# Reshaping a minibinder against a short-chain dehydrogenase

Our target was an NAD(P)-dependent dehydrogenase from Bacteroidota, a member of the short-subunit alcohol dehydrogenase family.

Target sequence: MFSLRGKTFLVTGASSGIGQQIAISISNHGGRVIAAGRDMNRIQETLSLLEGEGHSYHLFDLSDYKDITEFISKSEKFDGVVFNAGVIDYTPVKFINEAKMFKVFDVNFKGSVFLSQQLIKNKLINKMGSLVFISSISSKLGVPGTALYASSKAALTAYAKVVASELANQKIRANSISPGIIVTPMTEKAAEAVTDSSVKEAEKDYPLGYGTPLDVAGLVIYLLSDASRWMTGSDLILDGGLTLK

We started from a three-helix minibinder of 94 residues: MEIEELAKEAKKLFKKILKLLKSGNATKNSDEIWDLFQQALDLLDKMEEKIEDDRKSSDDDDDSDEVHRNEDQVIAFFLAFFFLFQRFEKELRK

The two are predicted to dock like this:
Amino acid sequence: MFSLRGKTFLVTGASSGIGQQIAISISNHGGRVIAAGRDMNRIQETLSLLEGEGHSYHLFDLSDYKDITEFISKSEKFDGVVFNAGVIDYTPVKFINEAKMFKVFDVNFKGSVFLSQQLIKNKLINKMGSLVFISSISSKLGVPGTALYASSKAALTAYAKVVASELANQKIRANSISPGIIVTPMTEKAAEAVTDSSVKEAEKDYPLGYGTPLDVAGLVIYLLSDASRWMTGSDLILDGGLTLK
Amino acid sequence: MEIEELAKEAKKLFKKILKLLKSGNATKNSDEIWDLFQQALDLLDKMEEKIEDDRKSSDDDDDSDEVHRNEDQVIAFFLAFFFLFQRFEKELRK
Repeated sequence: MFSLRGKTFLVTGASSGIGQQIAISISNHGGRVIAAGRDMNRIQETLSLLEGEGHSYHLFDLSDYKDITEFISKSEKFDGVVFNAGVIDYTPVKFINEAKMFKVFDVNFKGSVFLSQQLIKNKLINKMGSLVFISSISSKLGVPGTALYASSKAALTAYAKVVASELANQKIRANSISPGIIVTPMTEKAAEAVTDSSVKEAEKDYPLGYGTPLDVAGLVIYLLSDASRWMTGSDLILDGGLTLK
Repeated sequence: MEIEELAKEAKKLFKKILKLLKSGNATKNSDEIWDLFQQALDLLDKMEEKIEDDRKSSDDDDDSDEVHRNEDQVIAFFLAFFFLFQRFEKELRK
């Protein structure tokens, strides 16, 4: 049973890419979406792509706790939340500085922790609800240049397990997804920027090729639905076979 | 400096890095390649800071569209940086 009818979901980082496709897929399965992001125009574009009625949006910056508390003060209850907001950081260890350390962790970890903590504290997650945290396969690998990004995502995965344990008595589940490389329009622009085959060469490490936002959304729909009612505290690798080597 | 100029400089650095990597002399040129990566990252960070400043001050639809296009470009450049750096690390291990 994969229907999300009669249920309401919050999706952070919903302005583009994986988050946008997650919002679209939720709506295609009958769910009502509250799309959250920093950018009005992009969030409105996401809303225009959703099936059904009653969808809405909220603008907040996960690094600004006042934005989050104001959202919470006017929030409705959710049957699930997808914590997808994050920033990409590709800084070799020798180039890390204090500003980067705070910025990456503020958005990729602390913001989702504070948001989830506020939702839980204020009883804004319905019993039998489902929380999904978008992590990264880099949290499980030693990929050069990903130190802060990978660390922030690993912290999120660890946090999700504790949430799962503490909320199980309400039948609220918490799981994470660790995707590999997901192709978006930005990936194509990256290939153009370097005028090189490096993007295609790296794809050879993926037995099934790179993923798409829809590949991630499919797993999110499963985790939000009653079909996964017996899964909590899991970190699901979704990497096209990258880690089989 | 304007986003466009920063982007042009970043592309120049990417091309220099790629040329050195294709020459098959990554170990010999390692210090130069590291310096070029540092310079490129500094430019990307400056672009990101400029875009964030523009976002906080923008309330015009035309300005908002330009901010989005610049934001997408910076994300693409960070991804490009990532792939070039993966190639560099692989070449060092040969």

The site on the target combined charged residues, including Arg38, Asp39, Arg42 and Lys100, with nonpolar surface around Tyr90, Pro92, Pro144 and the helix bearing Met186 and Ala190. The binder met it mainly through its second and third helices.

All structures and outcomes here were computed, and none was measured. Each candidate carried mutations in the binder and was compared with the parent, the best design up to that point.

## Ala76 to Lys

The Ala76 to Lys candidate was predicted to bind far more weakly than the parent. Alanine, on the third helix, had rested against the target's Ala190, and lysine left no reliable pose. A long, charged side chain probably fitted poorly in that close, nonpolar contact.

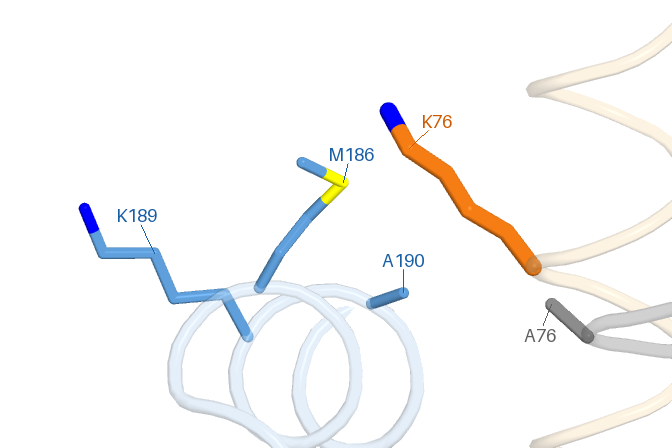
Ala76 to Lys near the target's Met186, Lys189 and Ala190, with the old side chain gray, the new one orange and target residues blue. Dashes in these pictures mark polar contacts in a single prediction; the description keeps to bonds found in a majority of the models.

## Leu18 to Ile and Leu79 to Lys

With Leu18 to Ile and Leu79 to Lys, we got a much weaker predicted binder. Leu18, on the first helix, had touched the target's Thr195 and Asp196, while Leu79, on the third, grazed Thr187. No dependable pose emerged. Burying a charge at 79 was a plausible cause, though neither mutation was tested alone.

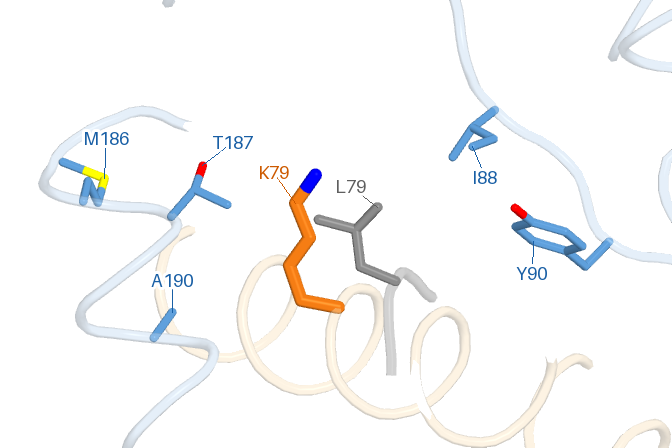
Leu79 to Lys near the target's Met186, Thr187 and Ala190.

## Asp72 to Pro and Arg87 to Pro

Between the parent and the candidate with Asp72 to Pro and Arg87 to Pro, the prediction strongly favored the parent. Asp72 had formed a salt bridge with the target's Arg42 and touched Met186, while Arg87 skimmed Asp196 and Ser198. The candidate could not be placed confidently. Proline cannot donate a backbone hydrogen bond, so these mutations likely disrupted the third helix.

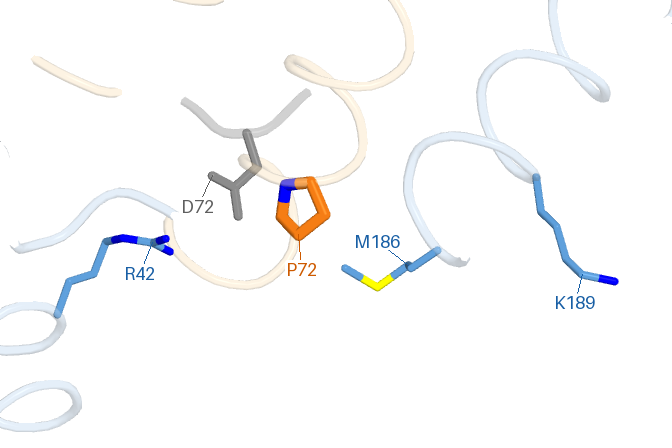
Asp72 to Pro near the target's Arg42, Met186 and Lys189.

## Leu18 to Met and Leu84 to Pro

Leu18 to Met with Leu84 to Pro was expected to weaken binding greatly. Met18 only brushed the target's Asp196 and Ser198, and the binder's Lys22 lost its salt bridge to Asp196. Pro84 met the target's Val194 more fully than leucine had, but may have strained the third helix.

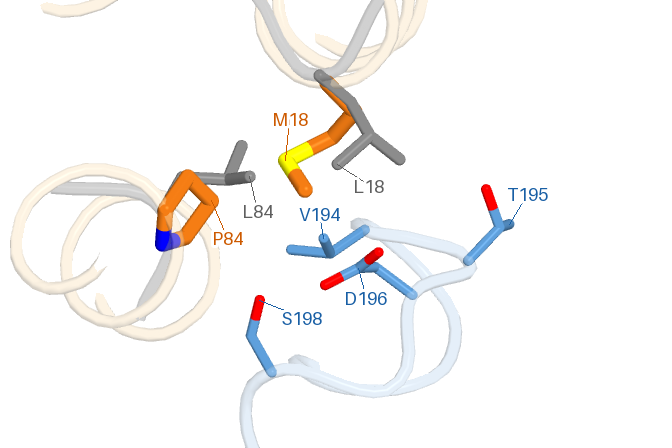
Leu18 to Met and Leu84 to Pro near the target's Val194, Thr195, Asp196 and Ser198.

## Ala76 to Val

Ala76 to Val gave a binder modelled to be about as effective as the parent. Valine kept the contact with the target's Ala190 and also reached Met186 and Lys189. Unlike lysine, a compact nonpolar group apparently fitted here, though without benefit.

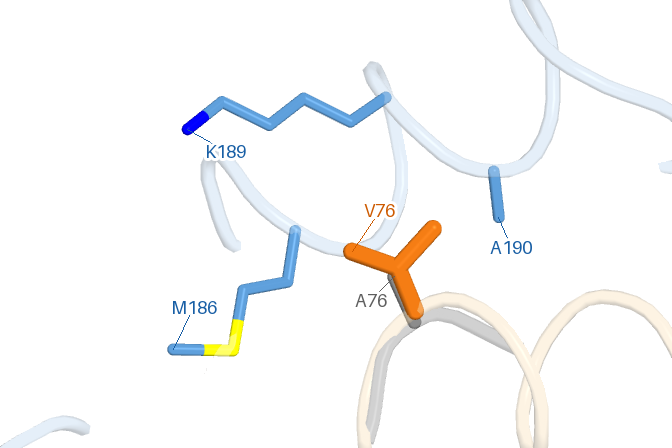
Ala76 to Val near the target's Met186, Lys189 and Ala190.

## Glu71 to Arg and Ala80 to Leu

Against Glu71 to Arg with Ala80 to Leu, the parent was by far the better predicted binder. Glu71 had sat near the like charge of the target's Asp39. Arginine made that a salt bridge, but approached the target's positive Arg38. Leu80 pressed on Val194 and Thr195, where alanine had only grazed Val194. Repulsion or crowding could have outweighed the new contacts.

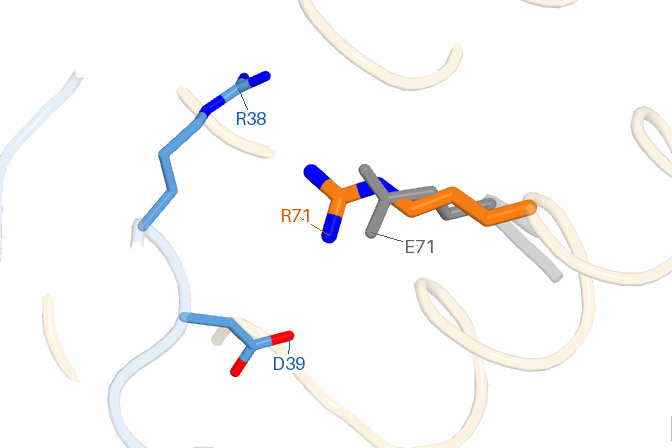
Glu71 to Arg near the target's Arg38 and Asp39.

## Gln38 to Lys

The Gln38 to Lys candidate was predicted to bind more strongly, and became the parent. Both side chains lay against the target's Phe95 from the second helix, so the contacts did not explain the gain. Lysine's carbon chain and positive tip can both suit an aromatic ring, which may have helped.

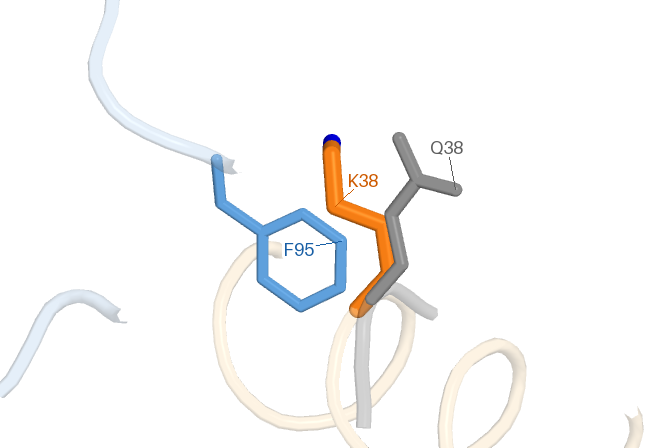
Gln38 to Lys beside the target's Phe95.

## Glu48 to Asp and Arg55 to Phe

Glu48 to Asp with Arg55 to Phe, both on the second helix, produced an equally effective binder by prediction, so the parent stayed. Asp48 preserved the salt bridge to the target's Lys103. Phe55 still lay against the target's Arg38 and Asp39, but shed arginine's repulsion from the former and salt bridge with the latter. Those effects perhaps cancelled.

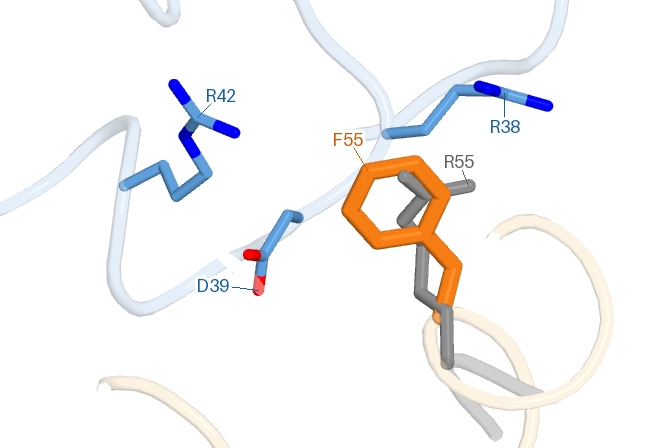
Arg55 to Phe near the target's Arg38, Asp39 and Arg42.

## Arg55 to Phe and Phe78 to Lys

When Arg55 to Phe was paired with Phe78 to Lys, the candidate was the better predicted binder, and we carried both forward. Phe55 behaved as before. Lys78, on the third helix, kept phenylalanine's contacts with the target's Ile88 and Tyr90 and added a hydrogen bond to the Ile88 backbone. That bond offered an attractive explanation, but Lys78 was never tested alone.

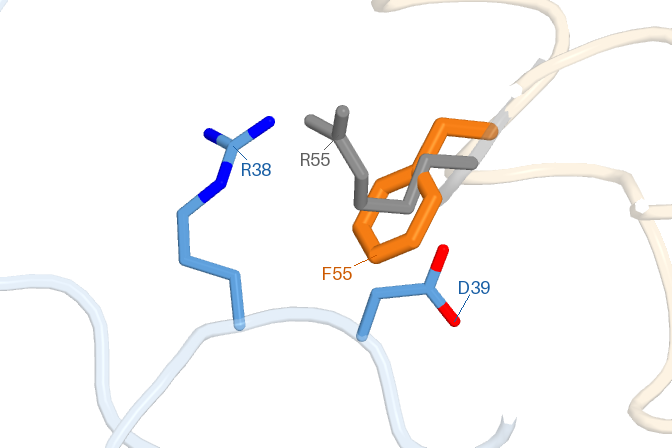
Arg55 to Phe near the target's Arg38 and Asp39.

## Leu18 to Asn and Phe81 to Tyr

Leu18 to Asn with Phe81 to Tyr was expected to bind on par with the parent, which we kept. Tyr81 retained the packing against the target's Tyr90 and Pro92. Asn18 made only glancing contact, and the binder's Lys22 again lost the target's Asp196, while the third helix gained contact with Met186 and Lys189. The first helix's contacts therefore seemed dispensable.

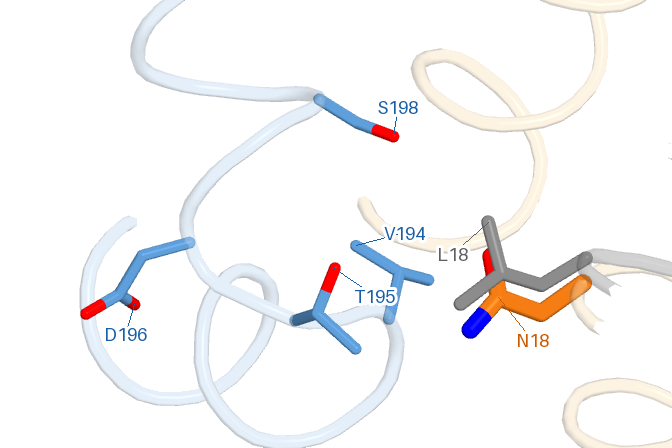
Leu18 to Asn near the target's Val194, Thr195, Asp196 and Ser198.

## Arg87 to Met

Arg87 to Met made an equally good binder in the model, and was not adopted. Arginine's hydrogen bond to the target's Ser198 gave way to a faint touch, suggesting that this bond, late in the third helix, contributed little.

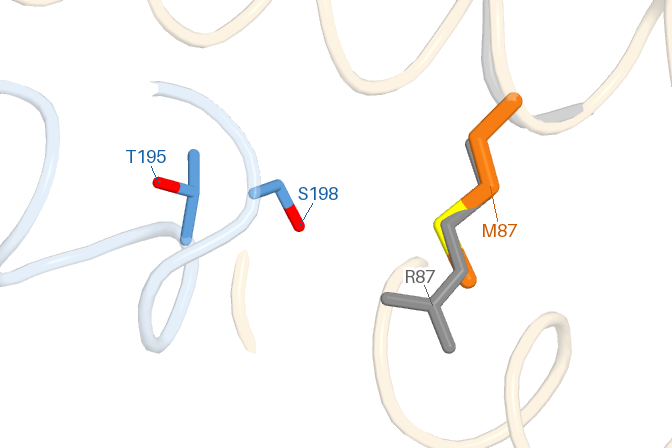
Arg87 to Met near the target's Thr195 and Ser198.

## Glu71 to Gln and Leu79 to Ile

With Glu71 to Gln and Leu79 to Ile, the prediction favored the candidate, which became the parent. Glu71 had by now formed a salt bridge with the target's Arg42, and glutamine replaced it with a hydrogen bond. Ile79 settled against the target's Met186 and Ala190, whereas leucine had skimmed Thr187 and Ala191. The binder's Asp72 and Ile75 also gained Met186, as the first helix lost contacts. Closer nonpolar packing may have helped, but neither mutation could be credited separately.

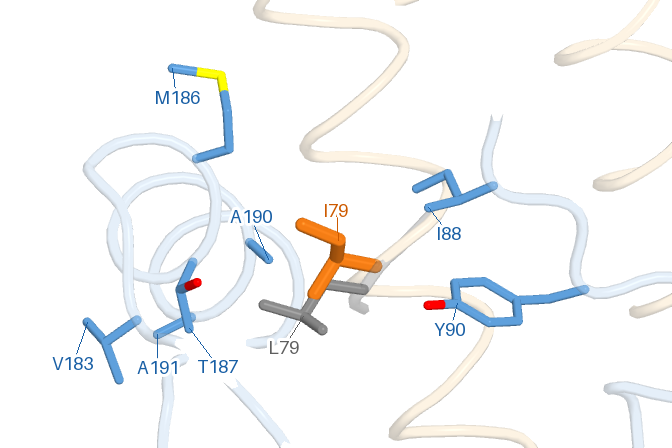
Leu79 to Ile near the target's Met186, Thr187, Ala190 and Ala191.

## Phe77 to Met and Phe85 to Met

Phe77 to Met with Phe85 to Met was predicted to bind much like the parent, which remained. On the third helix, position 77 lost the target's Ala193, while Met85 held Pro92 and Pro144 but lost Gly145. Flexible nonpolar side chains seemed adequate substitutes for these rings.

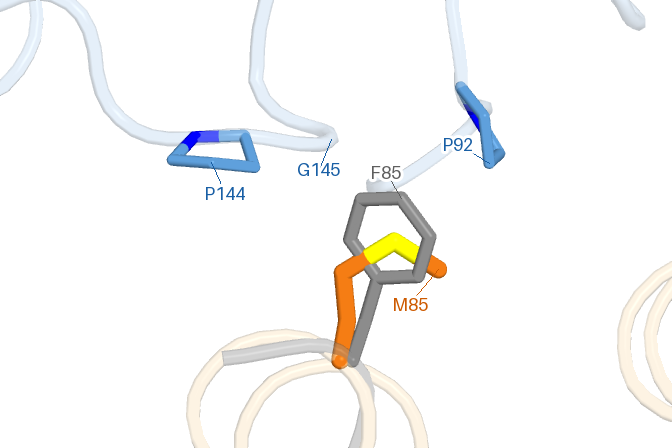
Phe85 to Met near the target's Pro92, Pro144 and Gly145.

## Leu20 to Ile and Arg87 to Met

Leu20 to Ile with Arg87 to Met yielded comparable predicted binding, and neither was retained. Position 20, on the first helix, had no lasting target contact with either side chain. Met87, like arginine in this parent, merely brushed the target's Ser198, so little changed at the interface.

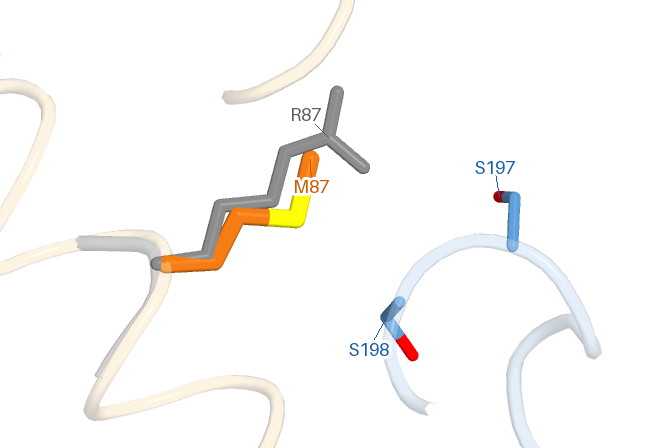
Arg87 to Met near the target's Ser197 and Ser198.

## Lys94 to Gln

Between the parent and Lys94 to Gln, the prediction favored neither, and the parent stood. This residue ended the binder's chain and made no persistent target contact in either form, which probably explained the indifference.

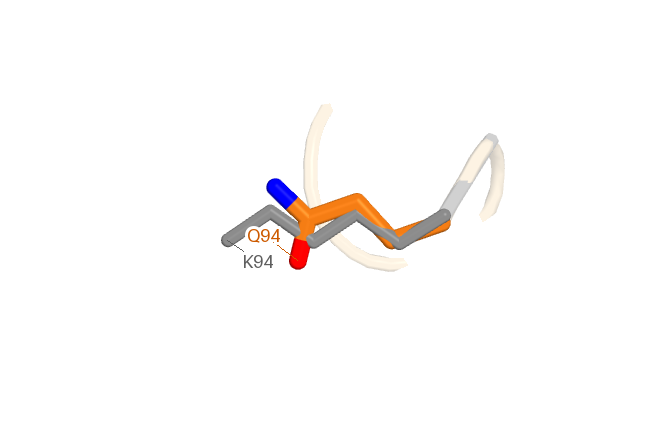
Lys94 to Gln, with no target residue close enough to be drawn.

## What the predictions favored

The best design carried Gln38 to Lys, Arg55 to Phe, Glu71 to Gln, Phe78 to Lys and Leu79 to Ile. It was predicted to bind far better than the starting design, with a confidently modelled interface.

Its sequence: MEIEELAKEAKKLFKKILKLLKSGNATKNSDEIWDLFKQALDLLDKMEEKIEDDFKSSDDDDDSDEVHRNQDQVIAFKIAFFFLFQRFEKELRK

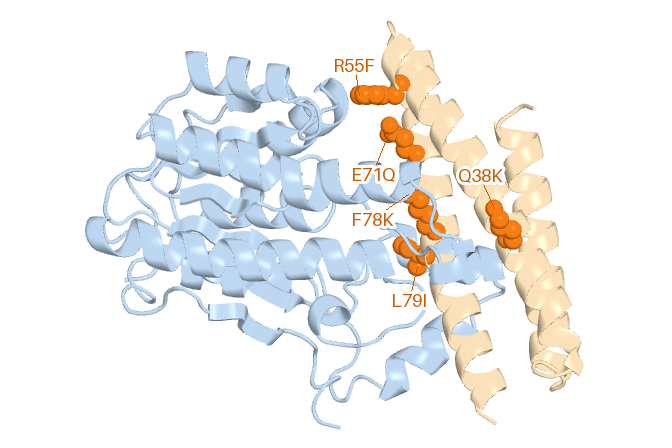
The final complex, with the target pale blue, the binder pale orange and side chains that differ from the start as orange spheres.

The predictions favored an unbroken third helix with a broad nonpolar face. The binder's Phe81, Phe82 and Phe85 covered the target's loops around Tyr90 and Pro144, Phe83 reached Ile181 and Val199, and Ile75 and Ile79 met Met186. Position 76 suited a small nonpolar residue, and the favored design had lysine at 78, reaching the target's backbone, and neutral glutamine at 71.

On the second helix, Trp34, Lys38 and Leu41 gathered around the target's Phe95, and Phe55 lay against its Arg38 and Asp39. Acidic binder residues at 45, 48, 52 and 72 paired with the target's Lys100, Lys103, Arg38 and Arg42, respectively, though their individual worth was not isolated.

The predictions argued against lysine at binder position 76. From paired mutations, and so less certainly, they also disfavored proline in the third helix, lysine at 79, and arginine at 71 together with leucine at 80.